# Minibinder mutants against virulence-associated protein A' of *Dichelobacter nodosus*

## Sequences

The target is virulence-associated protein A' from *Dichelobacter nodosus*, the bacterium behind footrot in sheep; the chain modelled may be a single domain of it. The binder is a 70-residue minibinder with three helices.

Target: MAPQRMKNPPHPGLLIKSDLDGLGINITEAAKALDVTRAALSEIINGKRGISAKMAWKLSKAFTNSDPEFWLALQAKYDLSQVGEQCADKVRVLWQPSSLDNEGIEVNSSENKVK

Starting binder, the first parent: SEEEEYEEFKEDAREARKLVKEREGIDVSEEDFEEVASYTFEIFRESGSGYDYVALTYKFLLIMLEQSKR

Predicted complex (target, then binder):
């Protein structure tokens, strides 16, 4: 069974908060360790600001069991959950696969043309 | 295979569900567990995998429960 999309993925700041609580590190100490302002870290933890690529690198350094891609993936899933698919209601399809993809052959996209 | 990897992941992640019941007294439904497990698996697959995924699943289960309680 294919994995299902989580309807309300958490803001990545909630995981940061959980990790800091587990370590007994307050926001002021964490901000210093991360080389960010307390305000910036607070906004991320409270879901008011997303994780930038720069912040993802800093988090991966501070939490060595993570990499920048981990934090960015959490942010991407959160961002998608905050925007409904209706944002694309006026977008026209520019390309779609032909019936050739029904065989599941992995080839260059230029070879999937129907004719 | 990805499906085989997911099933192995999910079986190991059930330990997190047991921990939620033991520590919080909440019996997470199979449906809610699978939602969180699939989310955690996709994150794990999209990034470097140094995180303890049982612990990560546990944290996301708690976060989900907190969000649903309001």
């Amino acid at each position: 069974m294919a994995p299902q999309r989580m309807k309300n993925p958490p803001h990545p700041g909630l995981l940061i908060k959980s990790d800091l609580d587990g370590l007994g590190i307050n926001i002021t100490e964490a901000a210093k360790a991360l080389d960010v302002t307390r305000a910036a870290l607070s906004e991320i933890i409270n879901g008011k600001r997303g994780i930038s690529a720069k912040m993802a690198w800093k988090l991966s350094k501070a939490f060595t069991n993570s990499d920048p891609e981990f934090w960015l993936a959490l942010q991407a899933k959160y961002d998608l959950s905050q925007v409904g698919e209706q944002c694309a209601d006026k977008v026209r399809v520019l390309w779609q696969p032909s019936s050739l993809d029904n065989e599941g052959i992995e080839v260059n996209s230029s070879e999937n043309k129907v004719k | 295979s990805e499906e085989e990897e997911y099933e192995e992941f999910k079986e190991d992640a059930r330990e997190a569900r047991k921990l939620v019941k033991e520590r919080e007294g909440i019996d997470v439904s199979e449906e809610d567990f699978e939602e969180v497990a699939s989310y955690t698996f996709e994150i794990f697959r999209e990034s470097g995998s140094g995180y303890d995924y049982v612990a990560l699943t546990y944290k996301f289960l708690l976060i989900m429960l907190e969000q649903s309680k309001r």

The structures are modelled and the verdicts on binding are computed from them; no experiment stands behind either.

## The site

The target offers three kinds of surface. Its N-terminal stretch, M1 to P10, is a loop rich in proline, with M6 and K7 in the middle. Beside it lies a greasy helical patch made of L14, L15, F70, A73 and L74. Charged residues sit around these: D19, D67 and E69 are acidic, K77 basic.

In the starting model, the binder's helix 2 did most of the work. Its I43 packed on the target's F70, A73, L74 and K77, Y39 covered M6, P9, P10, L74 and K77, and E42 and E46 both paired with K77. Helix 1 reached P3 through Y6. Helix 3 added L56, K59, F60 and I63, while Y51, in the loop before it, met N65, S66, F70 and D19.

## S38D, K59L

Binder S38, on helix 2, packed on the target's P3 and hydrogen-bonded to the backbone of Q4. K59, on helix 3, packed on L15 and formed a salt bridge with D19. When S38D and K59L were introduced into the parent, predicted binding to the target declined, so the parent stayed. D38 kept only a faint touch on Q4, L59 only grazed L15 and S18, and Y6 came off P3. Leucine has no charge to offer D19, which probably contributed.

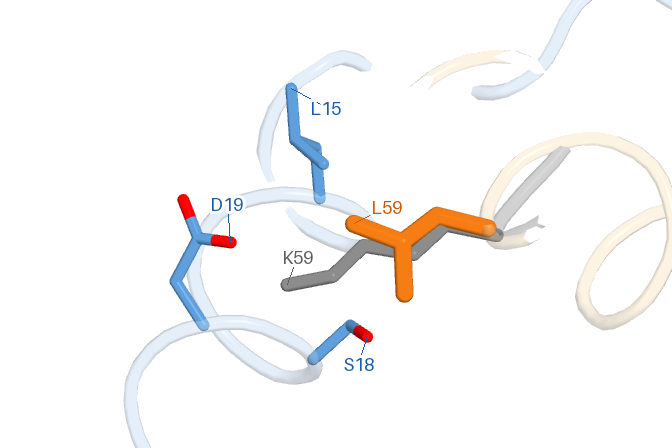
K59L beside the target's L15, S18 and D19, with the old side chain in gray, the new one in orange and target residues in blue. Throughout, dashed lines are the polar contacts of just the one model drawn; the description keeps to bonds found in a majority of the models.

## E35H, I43D

Both positions are on helix 2. E35 packed on the target's M6 and hydrogen-bonded to the backbone of K7; I43 filled the patch of F70, A73, L74 and K77. The way I see it, this pair was a large predicted loss for binding, and it was not carried forward. The model could no longer place the binder with any certainty, so there are no new contacts to read. A charged aspartate facing a greasy patch is a likely contributor, though E35H came with it.

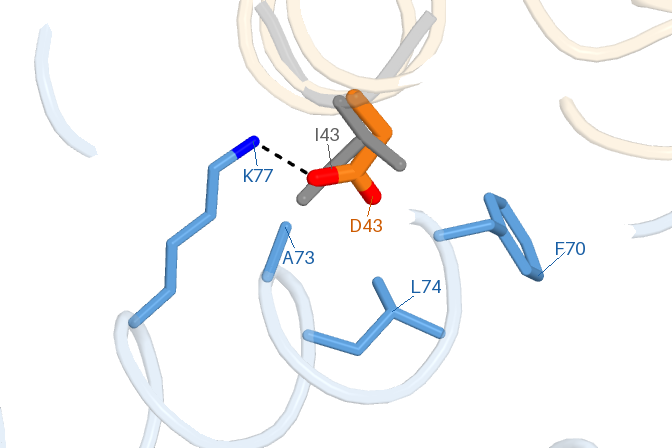
I43D at the patch formed by the target's F70, A73, L74 and K77.

## E42Q, G48A, K59R, F60H

E42 had its salt bridge with the target's K77, G48 a hydrogen bond from its own backbone to D67, K59 its contacts with L15 and D19, and F60 its packing on P10. Against the target, the fourfold mutant was predicted to perform worse than the parent, which was retained. Yet most contacts survived. Q42 hydrogen-bonded to K77 and the backbone of Q4, A48 kept its bond to D67, R59 held D19 and added S18, and H60 still met P10. The contacts don't explain the drop; histidine being more polar than phenylalanine is one possibility.

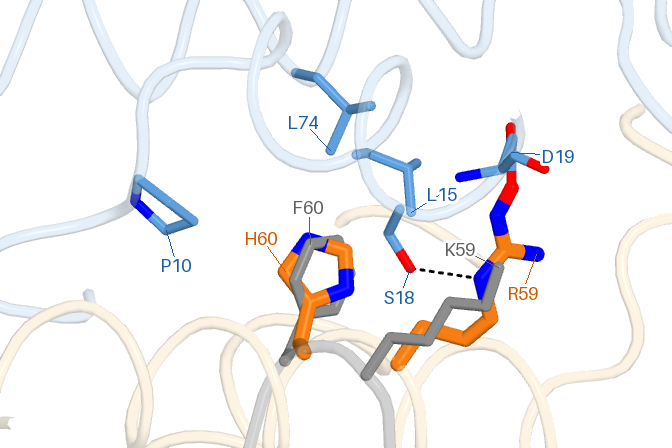
K59R and F60H near the target's P10, L15, S18, D19 and L74.

## Y6F, Y39H, K59I

Y6 packed on the target's P3, Y39 spread over M6, P9, P10, L74 and K77, and K59 held L15 and D19. The triple mutant was a drop, predicted to bind the target worse, and the parent stood. F6 packed on A2 as well as P3, but H39 kept only M6 and K77, and I59 kept only L15. The lost charge pair with D19 is a plausible cost, though the three mutations cannot be separated here.

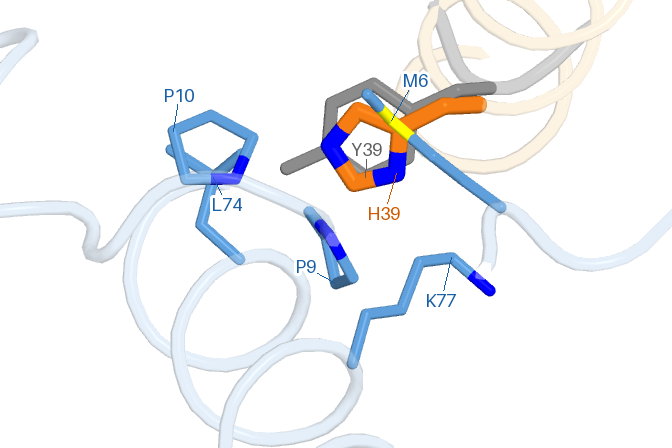
Y39H among the target's M6, P9, P10, L74 and K77.

## E31D, Y39R, Q67N

E31 had no lasting contact with the target, and Q67, on helix 3, only brushed N8, P10 and L14. Y39 was the substantial one, with its broad packing from M6 to K77. This set was evaluated for its effect on binding to the target, and the predicted call was strongly unfavorable; the parent was unchanged. The binder's placement became too uncertain to read contacts from. Putting arginine near the target's K77 sets two positive charges close together, which may be why.

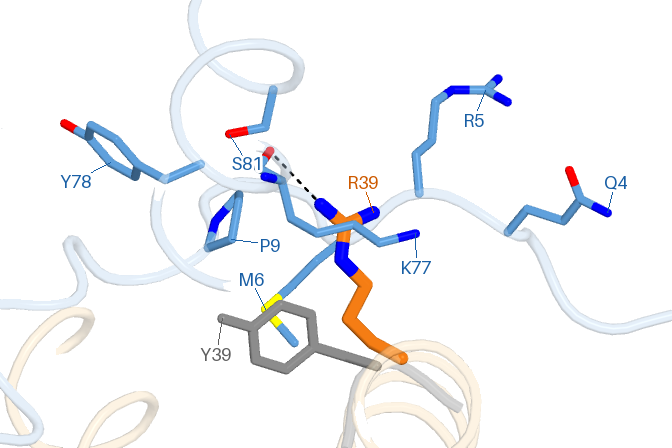
Y39R in the neighborhood of the target's M6, P9 and K77.

## E34R, E35D, I43L

E34 faced no target residue steadily. E35 had M6 and the backbone of K7, and I43 had the F70, A73, L74 and K77 patch. With these three mutations, interaction with the target was predicted to be essentially unaffected, and the parent was kept. L43 packed on the same four residues. D35 stayed on M6 but now hydrogen-bonded to Q4, while Y6 reached M1 and A2 and E31 paired with K7. Both contacting swaps were conservative, acid for acid and greasy for greasy, which fits the flat result.

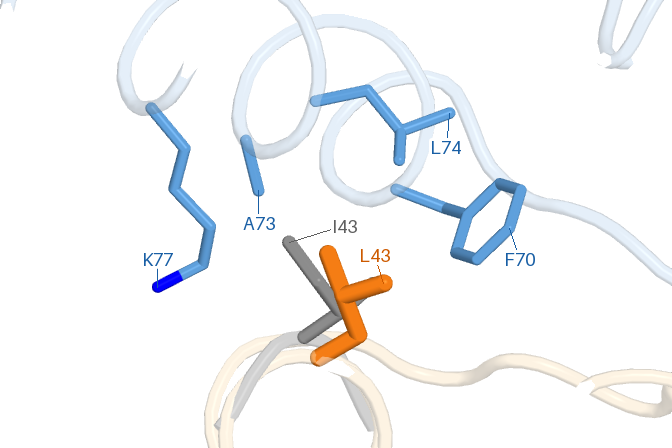
I43L on the target's F70, A73, L74 and K77.

## E35A, F60H

E35 again brought its packing on the target's M6 and its hydrogen bond to the backbone of K7, and F60 its packing on P10. When E35A and F60H were introduced into the parent, binding to the target was predicted to decline, so neither was adopted. A35 just grazed M6, and H60 left P10 for a glancing touch on L74. Alanine's short, nonpolar side chain cannot make the hydrogen bond that glutamate made, a probable part of the loss.

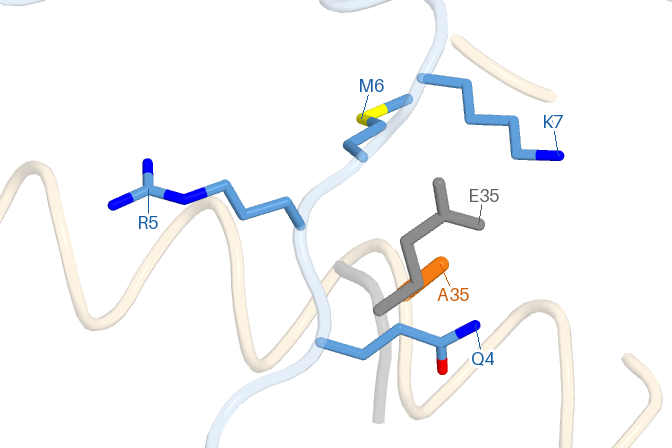
E35A facing the target's Q4, R5, M6 and K7.

## E7D, I43G, G48P

E7, on helix 1, only skimmed the target's M1. I43 held the greasy patch, and the backbone of G48 hydrogen-bonded to D67. The way I see it, this mutant was a predicted loss for binding, and the parent went on unchanged. D7 behaved like E7, but G43 barely met K77 and P48 met nothing steadily. The binder also lost E46's salt bridge with K77 and S47's packing on E69. Glycine has no side chain to fill the patch, which is probably a large part of the story.

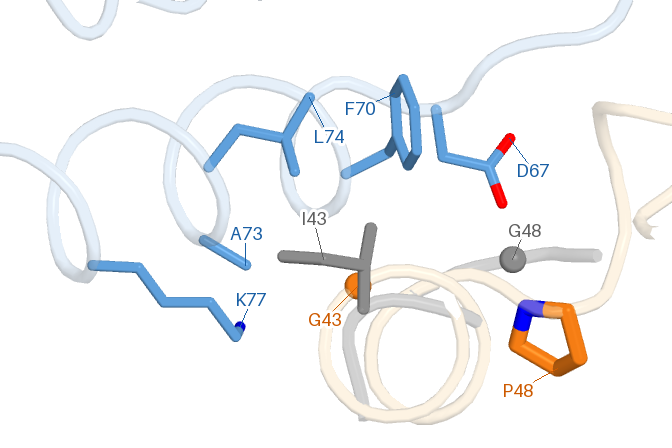
I43G and G48P near the target's D67, F70, A73, L74 and K77.

## S38L, L56Y

S38 touched the target's P3 and the backbone of Q4; L56, on helix 3, packed on L15 and F70. Against the target, the double mutant was predicted to perform about on par with the parent, which kept its place. L38 packed on P3 and Q4, and Y56 kept both partners while adding a hydrogen bond to N65. Elsewhere, E42 packed on K77, S49 bonded to D67 and Q67 reached P10, but E46 lost K77 and Y51 lost its hydrogen bonds to D19 and N65. Gains and losses may simply have cancelled.

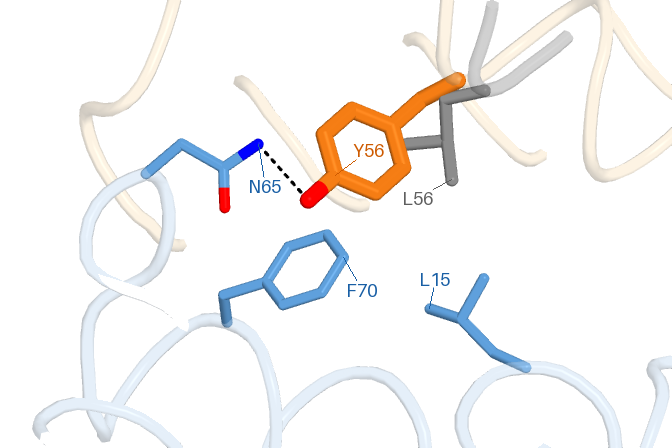
L56Y beside the target's L15, N65 and F70.

## Y39L, G50M, Y51L

Y39 had its five partners from M6 to K77. G50, in the loop, lightly touched the target's N65, and Y51 packed on N65, S66 and F70, with hydrogen bonds to D19 and N65. The mutant was a drop, with weaker binding predicted, and the parent was retained. L39 lost L74 and K77, M50 packed on N65, and L51 kept all but D19. S38 also came off P3, and L56 off L15. The missing aromatic ring beside K77 may have hurt, but the loop mutations could share the blame.

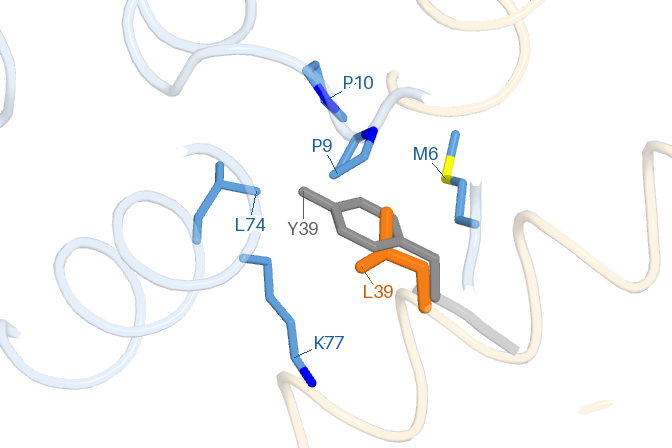
Y39L against the target's M6, P9, P10, L74 and K77.

## Y6F, F60I

Y6 packed on the target's P3, and F60 on P10. The pair was evaluated for its effect on binding to the target, and the predicted call was favorable: this mutant became the new parent. F6 packed on A2 and P3, and I60 on M6 and P10. E2 joined on P3, S38 packed on Q4, and S47 hydrogen-bonded to D67, while Y39 lost P10, S47 lost E69 and Y51 lost D19. Without its hydroxyl, the ring at position 6 is greasier, which may suit A2 and P3 better.

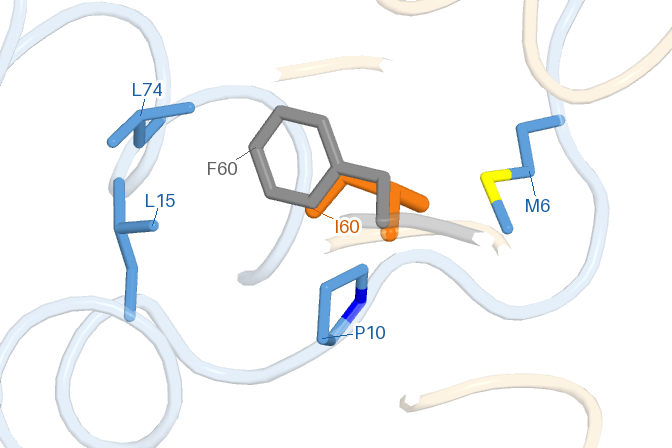
F60I near the target's M6, P10, L15 and L74.

## E8A, E42L, I43V, G50N

E8 had no steady partner on the target. E42 packed on K77 and paired with its charge, I43 sat on F70, A73, L74 and K77, and G50 skimmed N65. With these four mutations, interaction with the target was predicted to be favoured over the parent, and all four were carried forward. L42 turned to P3, V43 kept all its partners but A73, and N50 lightly touched D67. S47 traded its D67 hydrogen bond for packing on E69. Leucine is a natural match for a proline, and E46 still held K77, so the lost charge pair was perhaps affordable.

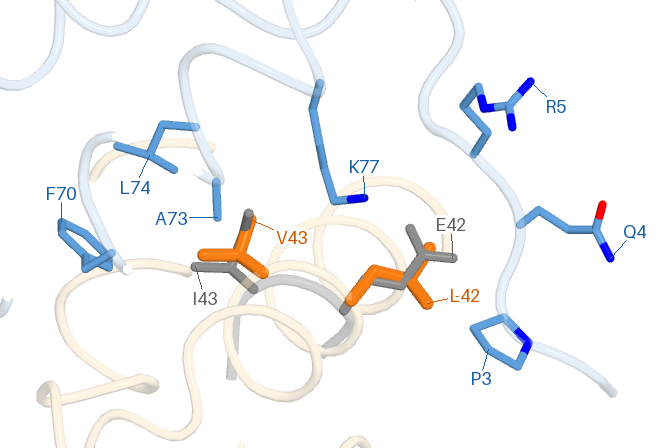
I43V and E42L around the target's P3, Q4, R5, F70, A73, L74 and K77.

## E35Q, Y39F, V43A

E35 held the target's M6 and the backbone of K7, Y39 held M6, P9, L74 and K77, and V43 held F70, L74 and K77. When the three mutations were introduced into the parent, predicted binding to the target declined, and they were dropped. Q35 kept its hydrogen bond but not M6, and F39 kept everything and regained P10. A43 was left with F70 alone. New contacts from V36 to M6, E46 to A73 and the backbone of G48 to D67 did not make up for it. Alanine is probably too small for this patch.

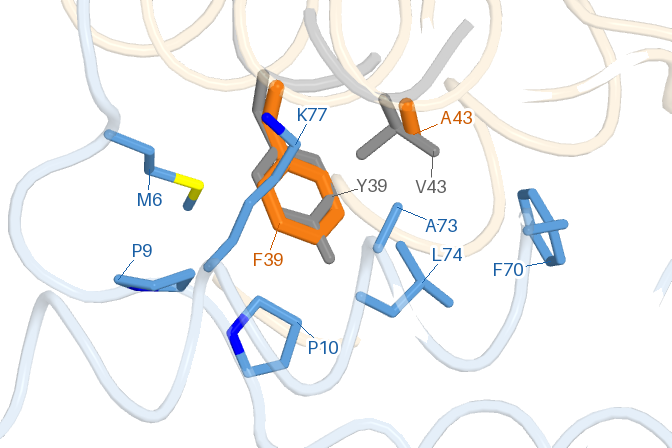
Y39F and V43A with the target's M6, P9, P10, F70, A73, L74 and K77.

## F6G, S38K

F6 packed on the target's A2 and P3. S38 packed on P3 and Q4 and hydrogen-bonded to the backbone of Q4. The way I see it, this pair was a predicted loss for binding, and the parent remained. G6 touched nothing steadily and K38 only brushed Q4. The damage spread along helix 1, where E3 lost M1 and A2 and E7 lost its hydrogen bond to the backbone of M1; Y39 regained P10. Glycine has no side chain to pack with, a likely reason for helix 1 loosening.

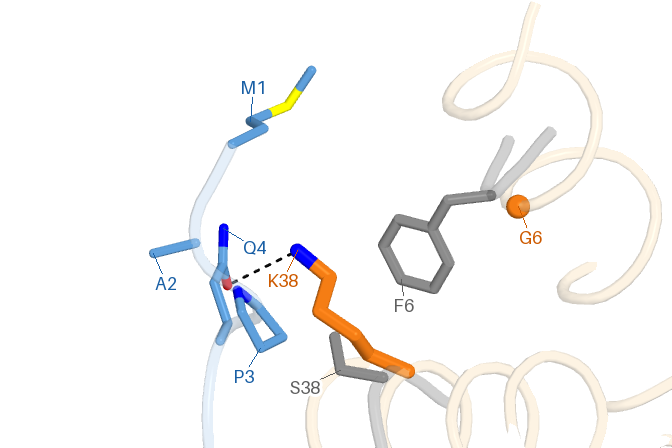
S38K and F6G by the target's M1, A2, P3 and Q4.

## L42I, E46D, S47D, K59R

L42 packed on the target's P3, E46 paired with K77, S47 packed on E69 and F70, and K59 held L15 and D19. Against the target, this mutant was predicted to perform far worse than the parent, which stayed in place. Most contacts survived: I42 kept P3, D46 kept K77, and R59 kept D19 and L15 and gained S18. D47 still packed on E69 and hydrogen-bonded to the backbone of F70, but it also sat close to the target's D67. Repulsion between those two acids is the most visible suspect.

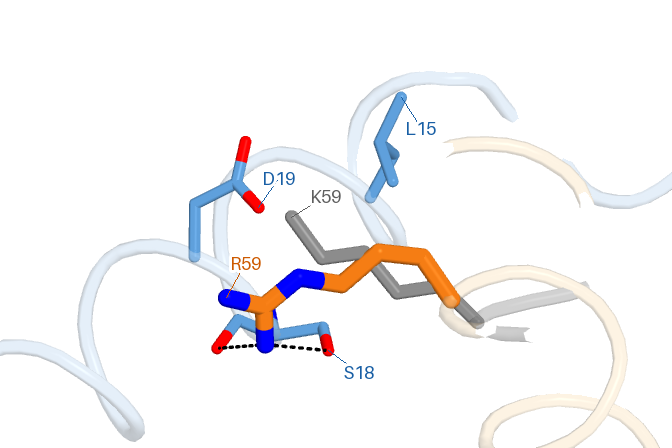
K59R beside the target's L15, S18 and D19.

## F6M, E7Q, F41P, I60F

F6 packed on the target's A2 and P3, E7 hydrogen-bonded to the backbone of M1, F41 packed on P3, and I60 packed on P10. The fourfold mutant was a clear drop, predicted to bind the target much worse, so the parent was kept. No trustworthy placement came out of the model, and the contacts can't say which mutation mattered. Proline tends to break helices, so F41P, in the middle of helix 2, is a reasonable suspect.

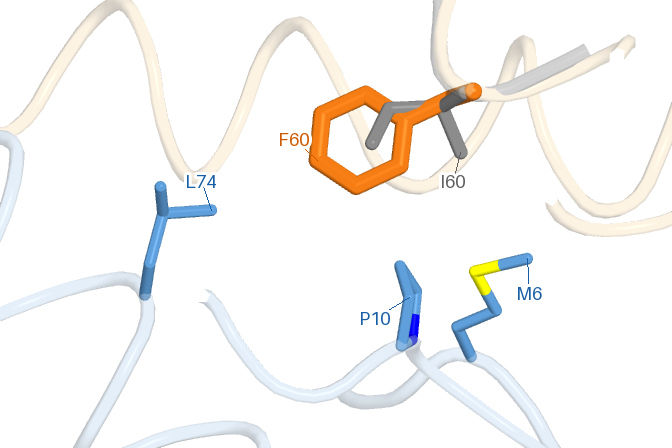
I60F near the target's M6, P10 and L74.

## E46M, S47K, K59I

E46 paired with the target's K77, S47 packed on E69 and F70, and K59 packed on L15 and paired with D19. The set was evaluated for its effect on binding to the target, and the predicted call was strongly unfavorable; nothing was carried forward. The binder's position was again too uncertain to describe. Methionine and isoleucine carry no charge, so both salt bridges would have gone at once, a probable cause that leaves S47K's share unknown.

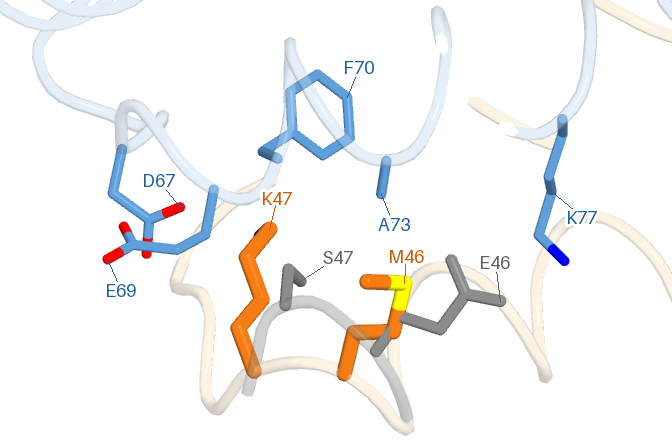
S47K and E46M around the target's D67, E69, F70, A73 and K77.

## Y39H, F44L, Y51Q

Y39 packed on the target's M6, P9, L74 and K77. F44, on helix 2, had no steady partner, and Y51 packed on N65, S66 and F70. With these mutations, interaction with the target was predicted to be favoured, and the mutant became the parent. H39 kept M6, P9 and K77, L44 packed on F70, and Q51 held N65 and F70. On helix 3, I63 reached L15 and Q67 reached L14. The new greasy contact between L44 and F70 may have helped, but the three mutations were never separated.

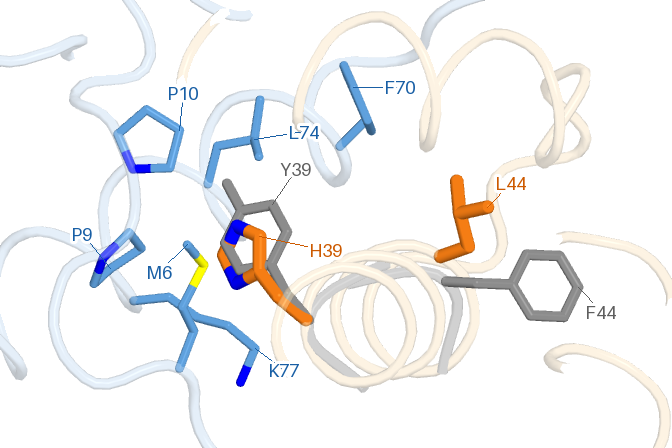
Y39H and F44L with the target's M6, P9, P10, F70, L74 and K77.

## S47D, Q51V

S47 packed on the target's E69 and F70, and Q51 on N65 and F70. When S47D and Q51V were introduced into the parent, predicted binding to the target declined sharply, and the parent was left as it was. D47 kept E69, lost F70 and sat close to D67. V51 packed on S66 and F70 and, like N50, bonded backbone to backbone with N65, while Q67 lost L14. An acid placed near the target's D67 is again the likeliest trouble.

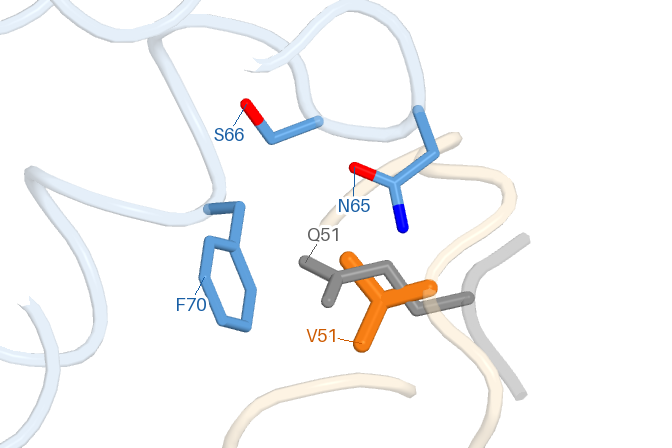
Q51V beside the target's N65, S66 and F70.

## The best design

The best design was the Y39H, F44L, Y51Q mutant, which also carried Y6F, E8A, E42L, I43V, G50N and F60I. It was predicted to bind far better than the starting binder, with a confidently modelled interface.

Final binder: SEEEEFEAFKEDAREARKLVKEREGIDVSEEDFEEVASHTFLVLRESGSNQDYVALTYKILLIMLEQSKR

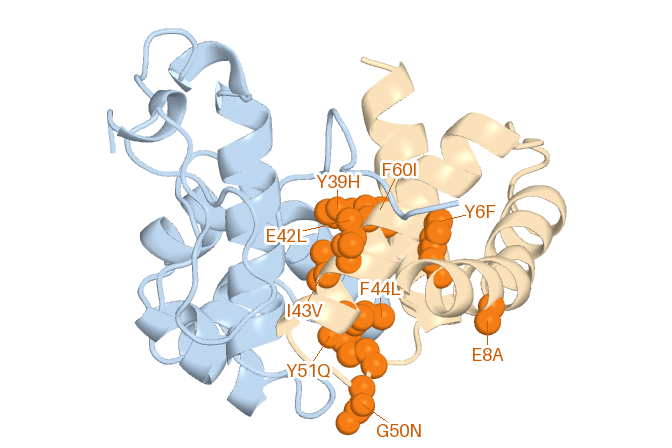
The whole complex, with the target in pale blue, the binder in pale orange and the side chains that differ from the start as orange spheres.

## What this target wants from a binder

The predictions favor a greasy, mid-sized side chain at binder position 43, against the target's F70 and L74. Valine sat in an improved design and leucine held even, whereas sets with aspartate, glycine or alanine there all lost ground. Position 6 favors phenylalanine on A2 and P3; glycine and methionine came with losses. Position 42 can give up its charge for leucine on P3, provided E46 stays to pair with K77. Isoleucine at 60 appeared in a gain, and histidine there only in losses.

Polar positions deserve equal care. An acid at 35 is favored near M6 and K7: aspartate was tolerated, while sets with histidine, alanine or glutamine fell. K59 is best left alone, since every set that changed it lost, even with arginine keeping the pair with D19. S47 is best kept small and uncharged, because aspartate near D67 came with a large loss twice and lysine with another.

Position 39 depends on its company. Histidine appeared in both a losing and a winning set, while arginine, leucine and phenylalanine appeared only in losing ones. Most mutations were tried in groups, so these are leanings rather than rules. The main things to avoid are acids facing D67, extra positive charge near K77, and polar or missing side chains over the F70 and L74 patch.